The target is a PqqD family protein from Actinomycetes, and the sequence used may be a single domain of it. The binder is a nanobody of 113 residues. Every structure and every effect on binding described here is computed with a structure prediction model; none is measured.

Target sequence: MSEEPTIRLRPGAVSWREAEGEVIALDLGTSDYLGVNATGAALWTRIAEGSTEAELVGVLQAQFDVSADRAAADVAAFVGDLRTRGLLET

Starting nanobody: QVQLQESGGGLVQPGGSLRLSCAASGTISKYSPTGWYRQAPGKERELVASITGPFLFSYAESVEGRFTISRDNVKNTLYLQMNSLKPEDTAMYYCRDEDEESWGQGTQVTVSS

Structure prediction before any mutation:
């Protein structure tokens, strides 16, 4: 039984690019520009290809030396913000 | 309740730079949206830039690429670095936690040739 939903950017929601380890994204629904710092860009690029919350937590722990509790909280907040903005597949 | 005070405004020539600061007396949570707003004479107050969560920042189209928002959680200070300033950026600038219902006095930015 799979209980890990795929977290993926919704097609047509953003136009984005990577620059110097960060992400610049244009929210195509609101015309707001979003900046994603280096830590968030590591998560963003995984989400662009499709990921799970567990995989994203692992990225923070492995690449940024973040404790498990902090990594879980930061991933939940980041994914939640993207979901609230309507940027993720449902 | 957080009390916020803006500083760093001034008179600058087009193409110049300013750095605004917003000192907070309480704790600004990195998970709560915080932002910079501005109001030019005769116009509605508008959001300029915000920190909307960990790692994520939002900018108005008119300032993208020129303005950078940041926060120093140790100092409880929110910043707005403004580069390549234009006369259209002339306004009173305010910082605000999204949950605040009142505005401070702000800091004036005037860009004139």
């Amino acid at each position: 039984m799979s209980e890990e939903p795929t977290i993926r950017l919704r097609p047509g929601a953003v136009s984005w690019r990577e620059a110097e380890g960060e992400v610049i994204a244009l929210d195509l629904g609101t015309s707001d520009y979003l900046g994603v710092n280096a830590t968030g860009a590591a998560l963003w690029t995984r989400i662009a290809e499709g990921s799970t919350e567990a995989e994203l937590v692992g990225v923070l722990q492995a690449q940024f030396d973040v404790s498990a509790d902090r990594a879980a909280a930061d991933v939940a907040a980041f994914v939640g913000d993207l979901r609230t903005r309507g940027l993720l597949e449902t | 309740q957080v009390q916020l005070q803006e500083s760093g405004g001034g008179l600058v020539q087009p193409g110049g730079s300013l750095r605004l600061s917003c000192a907070a007396s309480g704790t600004i949570s990195k998970y709560s949206p915080t932002g910079w707003y501005r109001q030019a004479p005769g116009k509605e107050r508008e959001l300029v830039a915000s920190i909307t969560g960990p790692f994520l920042f939002s900018y108005a189209e008119s300032v993208e690429g020129r303005f950078t928002i940041s926060r120093d959680n140790v100092k409880n200070t929110l910043y707005l670095q403004m580069n390549s300033l234009k006369p259209e950026d002339t306004a009173m600038y305010y910082c605000r936690d999204e949950d605040e219902e009142s505005w401070g006095q702000g800091t004036q930015v005037t860009v004139s040739s």

Both chains are numbered sequentially, so the nanobody positions do not follow an antibody numbering scheme. The starting design sits across a target helix and a neighbouring strand. Its CDR2 runs along the strand, where the backbones of binder Phe55, Phe57 and Tyr59 hydrogen-bond to the backbones of target Asn37, Gly35 and Tyr33. The Phe55 side chain also reaches target Leu43, Asp74 and Phe78, and Thr52 hydrogen-bonds to Asp81 and Arg85. In CDR1, Lys30 forms a salt bridge with target Asp74 but lies close to Arg70, which has the same charge, while Tyr31 hydrogen-bonds to Asp74 and packs against Ala77. Framework residues Glu61 and Glu64 rest against target Tyr33. This design is the first template.

The first candidate carries p.Phe57Arg, in CDR2, and the mutation is predicted to be advantageous. Phe57 packs against target Gly35 and Asn37; Arg57 gives up that packing but keeps the backbone hydrogen bond to Gly35. Nearby, the backbone of Pro54 gains a hydrogen bond to Asn37, and Pro54 no longer packs on Ala77. A polar, charged side chain may simply suit this spot, which offers the aromatic ring little to pack against. Arg57 enters the template.

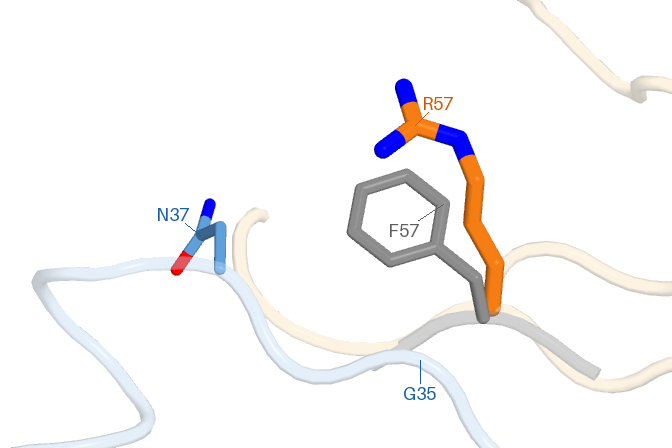
Close-up of p.Phe57Arg, with the old side chain in gray, the new one in orange, and target residues Gly35 and Asn37 in blue. These views use one predicted model apiece and draw its polar contacts as dashes; the discussion ignores those that don't recur across predictions.

Next comes p.Arg57Leu/p.Ser58Ile, two neighbouring CDR2 mutations, and the pair is expected to be a weaker binder than the template. Leu57 retains the backbone bond to target Gly35. At position 58, Ser hydrogen-bonds to target Arg85, whereas Ile packs on Asp32, Leu34 and Arg85 instead. A likely reason is that a greasy side chain cannot replace a polar contact beside charged Asp32 and Arg85, though the two mutations are not separated. The template stays as it is.

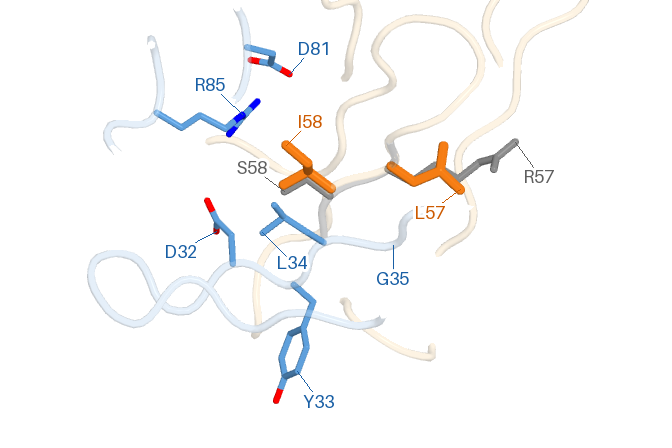
Close-up of p.Arg57Leu and p.Ser58Ile near target residues Asp32, Leu34, Gly35 and Arg85.

The candidate p.Lys30Glu/p.Thr52Ala joins a CDR1 mutation to one in CDR2, and is predicted to strengthen binding. Lys30 sits near target Arg70 with like charge; Glu30 forms a salt bridge with Arg70, at the price of lying close to Asp74, now the like-charged neighbour. Thr52 packs on target Asp81, and Ala52 makes only light contact there. The charge reversal offers a plausible reason for the gain, but the share of each mutation is unknown. Both join the template.

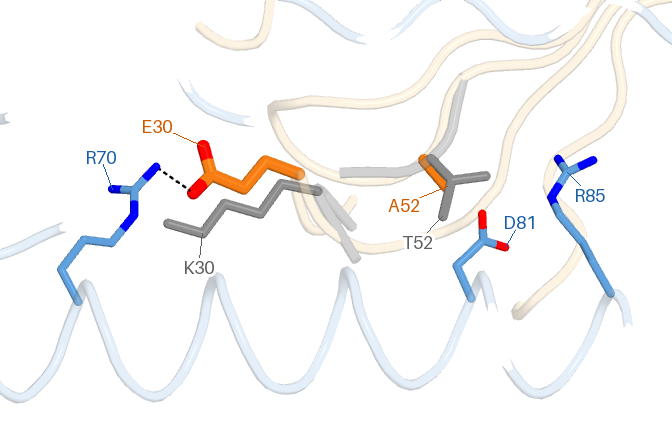
Close-up of p.Lys30Glu and p.Thr52Ala, with target residues Arg70, Asp81 and Arg85.

With p.Arg57Phe/p.Ser58Val, Phe returns to position 57 alongside a new residue at 58, and the combination is predicted to impair binding. Phe57 holds the same backbone bond to target Gly35 that Arg57 makes. Val58 packs on target Asp32, Leu34 and Arg85, which Ser58 only grazes. Leu56 loses its packing on Arg85, while Pro54 regains Ala77. More nonpolar surface beside charged residues may be a poor exchange here. Neither mutation is kept.

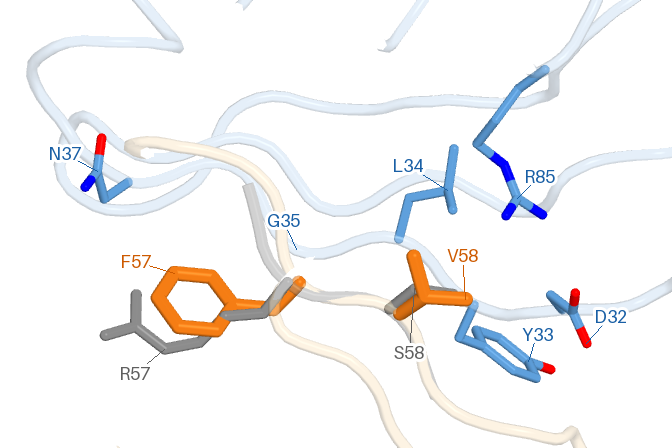
Close-up of p.Arg57Phe and p.Ser58Val, with target residues Asp32, Leu34, Gly35 and Arg85.

Two aromatic side chains arrive together in p.Leu56Phe/p.Ser58Tyr, and this candidate is expected to be a much weaker binder. Leu56 packs on target Arg85; Phe56 spreads over Leu34, Val36, Phe78, Asp81 and Leu82. Tyr58 hydrogen-bonds to Asp32 and packs on it and on Arg85. Despite these added contacts, Tyr31 loses Ala73 and Phe55 loses Asn37. The bulk of the new rings may disturb neighbours that already fit. The template is unchanged.

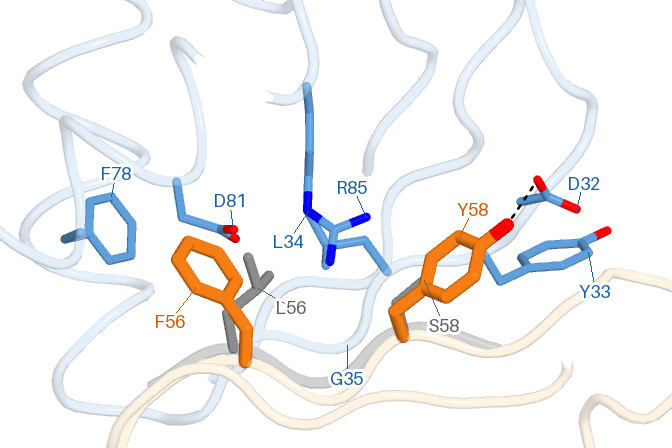
Close-up of p.Leu56Phe and p.Ser58Tyr among target residues Asp32, Leu34, Phe78, Asp81 and Arg85.

The triple candidate p.Tyr31Asn/p.Ser50Ala/p.Pro54Leu is predicted to weaken binding. In the template, Tyr31 hydrogen-bonds to target Arg70 and Asp74 and packs on Ala73, Asp74 and Ala77; Asn31 has no steady contact. Ser50 touches Arg85 lightly, and Ala50 does not. Leu54 still packs on Asp74, but its backbone bond moves from Asn37 to Asp81. The salt bridge from Glu30 to Arg70 is lost as well. Asn is smaller than Tyr and has no ring, which may explain the empty space at 31, but the three mutations cannot be told apart. None is carried forward.

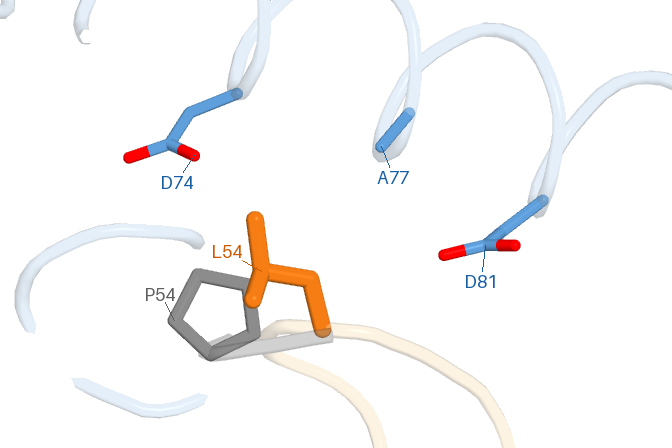
Close-up of p.Pro54Leu, with target residues Asp74, Ala77 and Asp81.

A single CDR2 mutation, p.Pro54Trp, is predicted to be strongly damaging. Both residues make the backbone hydrogen bond to target Asn37. Pro54 packs on Asp74, whereas Trp54 packs on Arg70, and Phe55 next to it loses its contact with Leu60. Trp is far larger than Pro, so crowding is a reasonable guess at the cause. Pro54 remains in the template.

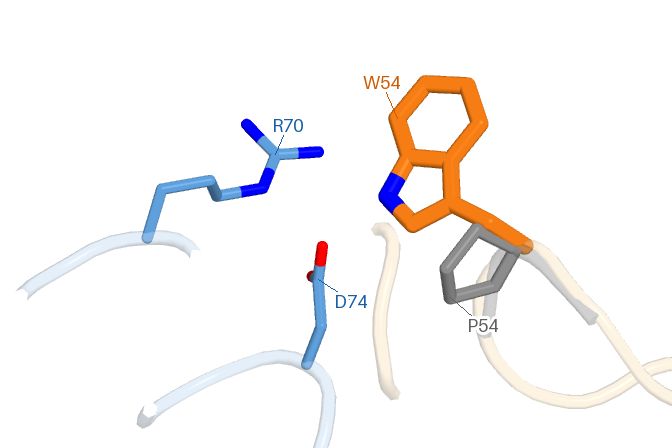
Close-up of p.Pro54Trp beside target residues Arg70 and Asp74.

The candidate p.Pro33Thr/p.Phe55Trp/p.Arg57Phe changes one CDR1 and two CDR2 positions, and is expected to be a stronger binder than the template. Pro33 has no steady contact, while Thr33 lightly touches target Asp81. Phe55 packs broadly, from Asn37 and Gly40 to Asp74 and Phe78. Trp55 keeps the backbone bond to Asn37, concentrates its packing on Asp74, Ala77 and Phe78, and adds a hydrogen bond to Asp81. Phe57 preserves the backbone bond to Gly35. Trp can pair a large aromatic surface with a polar NH, which may favour position 55, though the gain belongs to the trio. All three mutations enter the template.

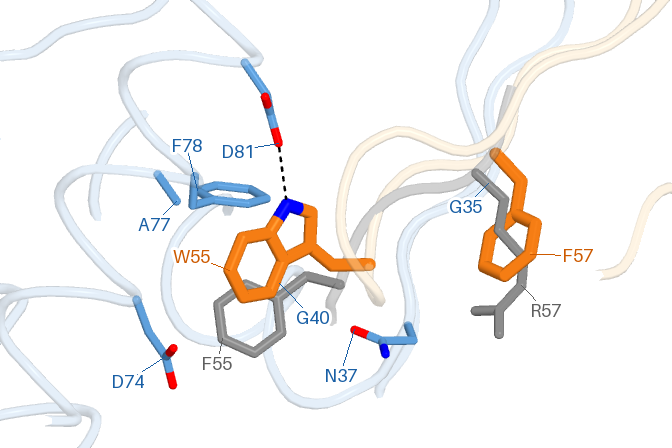
Close-up of p.Phe55Trp and p.Arg57Phe, with target residues Asn37, Gly35, Asp74, Ala77, Phe78 and Asp81.

In p.Tyr31His/p.Phe57Val/p.Ser58Asn, one CDR1 and two CDR2 residues change, and the result is predicted to impair binding severely. The template has Tyr31 bonded to target Arg70 and Asp74, Phe57 bonded through its backbone to Gly35, and Ser58 bonded to Arg85. For the new residues the model gives no placement that can be trusted, so the contacts cannot show which mutation does the harm. The template stands.

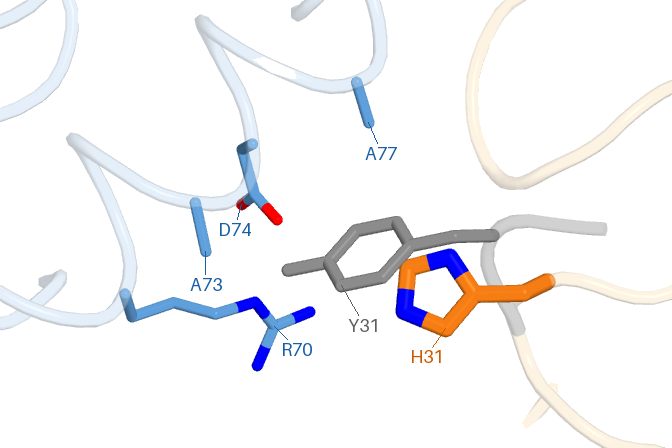
Close-up of p.Tyr31His, with target residues Arg70, Ala73, Asp74 and Ala77.

The mutations p.Glu30Gly/p.Thr33Asp/p.Ser58Val come together in the following candidate, which is predicted to be damaging. Gly30 has no side chain to maintain the salt bridge with target Arg70. Asp33 loses the light touch on Asp81, and Val58 packs on Asp32 and Arg85 in place of the hydrogen bond from Ser58 to Arg85. Tyr31 also stops packing on Ala73 and Ala77. Losing charged and polar partners is a likely contributor, with no way to divide the blame. The template is retained.

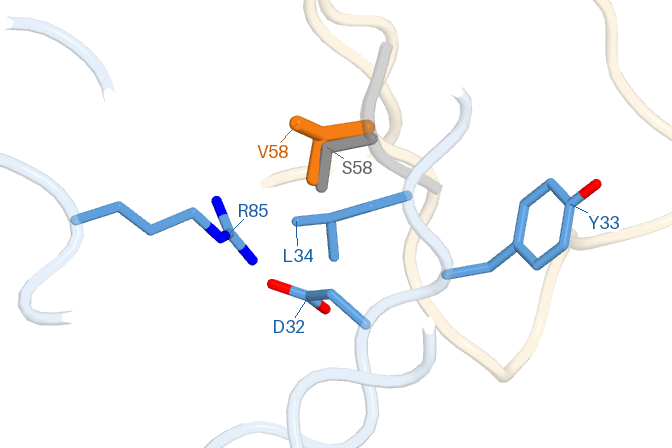
Close-up of p.Ser58Val, with target residues Asp32, Tyr33, Leu34 and Arg85.

Alone in CDR1, p.Thr33Ile is expected to give a far weaker binder. Thr33 and Ile33 both make only slight contact with target Asp81, and no other contact changes. The contacts therefore do not account for the size of the drop; placing a nonpolar side chain near an acidic one may play a part. Thr33 is kept.

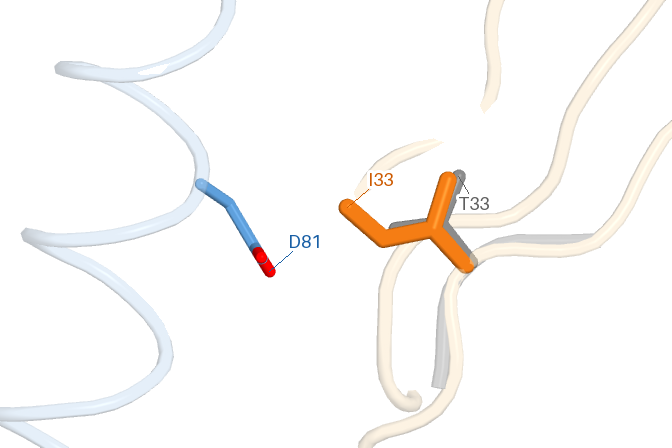
Close-up of p.Thr33Ile near target residue Asp81.

For p.Tyr31Trp/p.Leu56Ile/p.Ser58Leu, which spans CDR1 and CDR2, binding is predicted to weaken greatly. Trp31 packs on target Arg70 but loses the hydrogen bonds of Tyr31 to Arg70 and Asp74. Ile56 packs on Leu34, Val36 and Phe78, which Leu56 touches lightly or not at all. Leu58 packs on Asp32 and Leu34, without the bond to Arg85. Trp55, meanwhile, loses its hydrogen bond to Asp81. The candidate gains nonpolar contact and sheds polar bonds, a plausible reason for its decline. The template does not change.

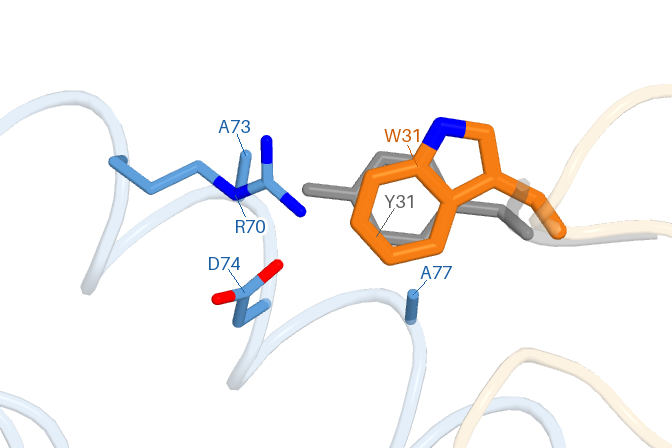
Close-up of p.Tyr31Trp, with target residues Arg70, Ala73, Asp74 and Ala77.

At the end of CDR2, p.Tyr59Ile is predicted to weaken binding. The backbone bond to target Tyr33 survives, as it does not depend on the side chain. Elsewhere, Leu56 gains packing on Val36, but Ser58 loses its hydrogen bond to Arg85. That lost bond, or the missing aromatic ring, could underlie the result. Tyr59 stays.

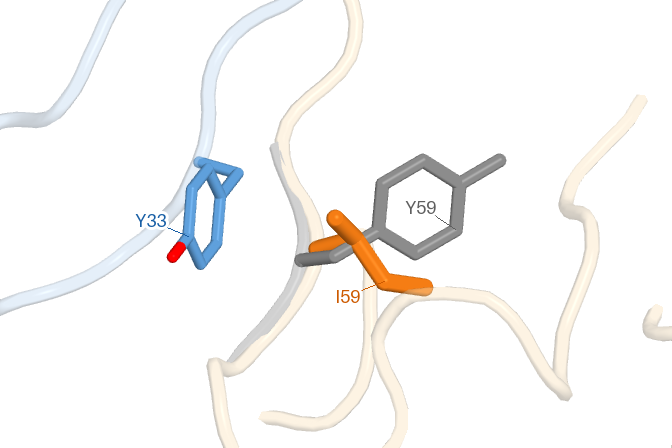
Close-up of p.Tyr59Ile beside target residue Tyr33.

The single mutation p.Trp55Thr is predicted to impair binding. Thr55 keeps the backbone bond to target Asn37 and packs on Asn37, Thr39 and Gly40. It no longer reaches Asp74, Ala77 and Phe78, and the hydrogen bond to Asp81 is gone. Thr is probably too small to span from the strand to the helix. Trp55 remains in the template.

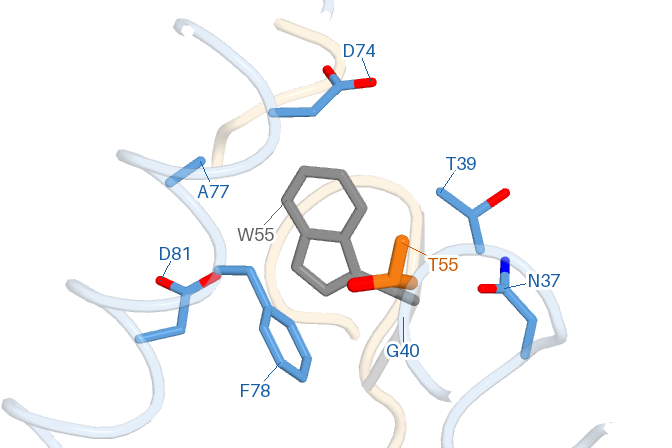
Close-up of p.Trp55Thr, with target residues Asn37, Gly40, Asp74, Ala77, Phe78 and Asp81.

Two CDR2 positions change in p.Ala52Pro/p.Tyr59Leu, and the pair is predicted to be highly damaging. In the template, Ala52 packs on target Asp81 and the backbone of Tyr59 bonds to that of Tyr33. Neither new residue is placed with confidence, so the contacts give no firm explanation. Pro does restrict the backbone, which may matter within this loop. Both mutations are dropped.

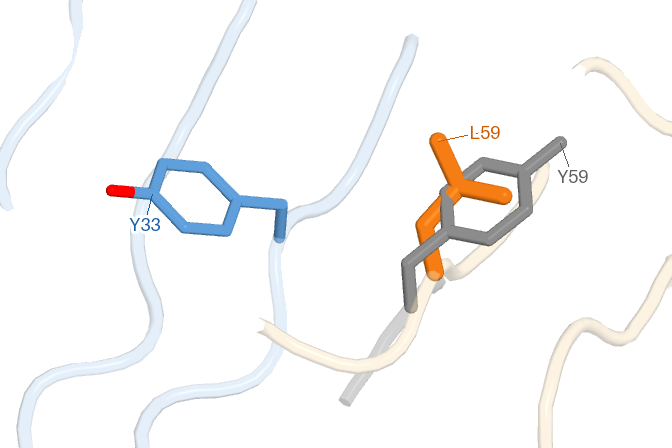
Close-up of p.Tyr59Leu beside target residue Tyr33.

Another CDR2 pair, p.Leu56Val/p.Ser58Asn, is expected to be a much weaker binder than the template. Val56 packs on target Phe78, where Leu56 makes light contact with several residues including Leu34 and Asp81. Asn58 hydrogen-bonds to Asp32 rather than Arg85, and Trp55 again loses its bond to Asp81. One polar bond is thus exchanged for another while a second disappears, which may contribute. The template is preserved.

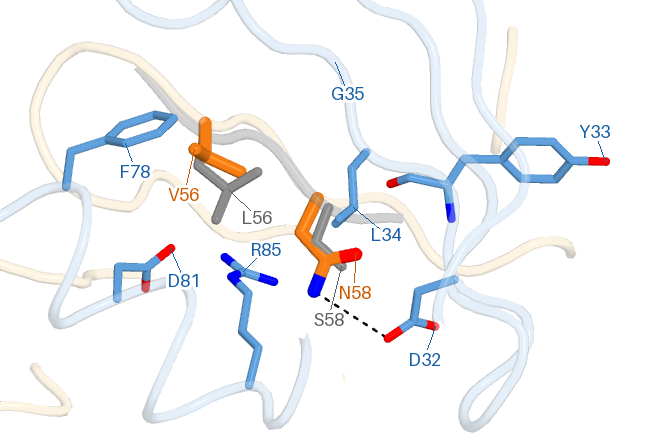
Close-up of p.Leu56Val and p.Ser58Asn, with target residues Asp32, Leu34, Phe78, Asp81 and Arg85.

Only a methyl group is added by p.Gly53Ala in CDR2, and it is predicted to be severely damaging. Gly53 lightly touches target Asp81, and Ala53 has no steady contact. Ser50 gains a hydrogen bond to Arg85 and Leu56 packs on that same residue, so the contacts do not explain the loss. Gly allows backbone shapes that Ala does not, which is one possibility. Gly53 is retained.

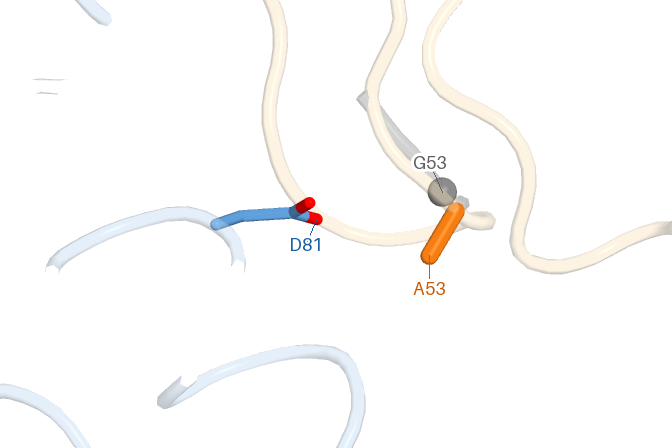
Close-up of p.Gly53Ala near target residue Asp81.

With p.Tyr59Arg, a charged side chain replaces the aromatic one, and binding is predicted to weaken sharply. The backbone bond to target Tyr33 persists and no other contact changes, so the contacts leave the result unexplained. Loss of the aromatic ring is a possible factor. The template keeps Tyr59.

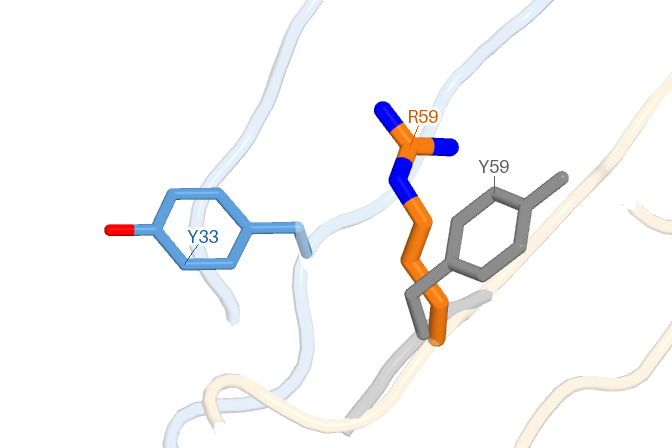
Close-up of p.Tyr59Arg beside target residue Tyr33.

The best design overall is therefore the candidate that introduced Thr33, Trp55 and Phe57. It differs from the starting nanobody by p.Lys30Glu, p.Pro33Thr, p.Thr52Ala and p.Phe55Trp, with position 57 back to its original Phe, and it is predicted to be a far stronger binder than the start.

Final nanobody: QVQLQESGGGLVQPGGSLRLSCAASGTISEYSTTGWYRQAPGKERELVASIAGPWLFSYAESVEGRFTISRDNVKNTLYLQMNSLKPEDTAMYYCRDEDEESWGQGTQVTVSS

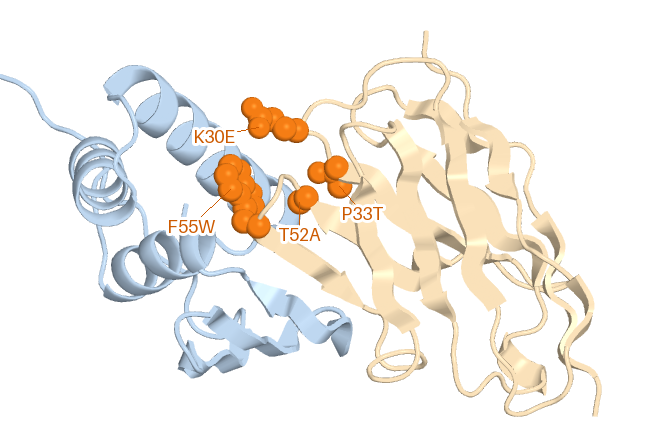
The whole final complex, with the target in pale blue, the binder in pale orange, and the side chains that differ from the start as orange spheres.

For this target, the predictions favor a CDR2 that pairs with the strand through the backbones of positions 55, 57 and 59, opposite target Asn37, Gly35 and Tyr33. That pairing is not enough by itself, since several weaker candidates keep it. Position 55 favors a large aromatic: Trp reaches target Asp74, Ala77, Phe78 and Asp81, and Thr alone is worse. Position 59 favors Tyr, as Ile and Arg each lower the prediction on their own. Position 57 is less clear, because Arg beats Phe in the starting design, yet Phe belongs to the best combination.

In CDR1, the favored pattern is an acidic residue at 30 facing target Arg70, and Tyr at 31, which can bond to Arg70 and Asp74 while packing on the helix. The evidence for both comes from combined mutations. Small, polar Ser58, able to bond to target Arg85, appears preferable to larger or nonpolar replacements, and Leu56 to Phe, Ile or Val, again with the doubt that these mutations never occur alone.

What the predictions advise against is clearest where one mutation acts by itself: Trp at 54, Ile at 33 and even Ala in place of Gly53. Extra contact is not a reliable guide either, since added nonpolar packing around positions 56 and 58 repeatedly accompanies weaker predicted binding.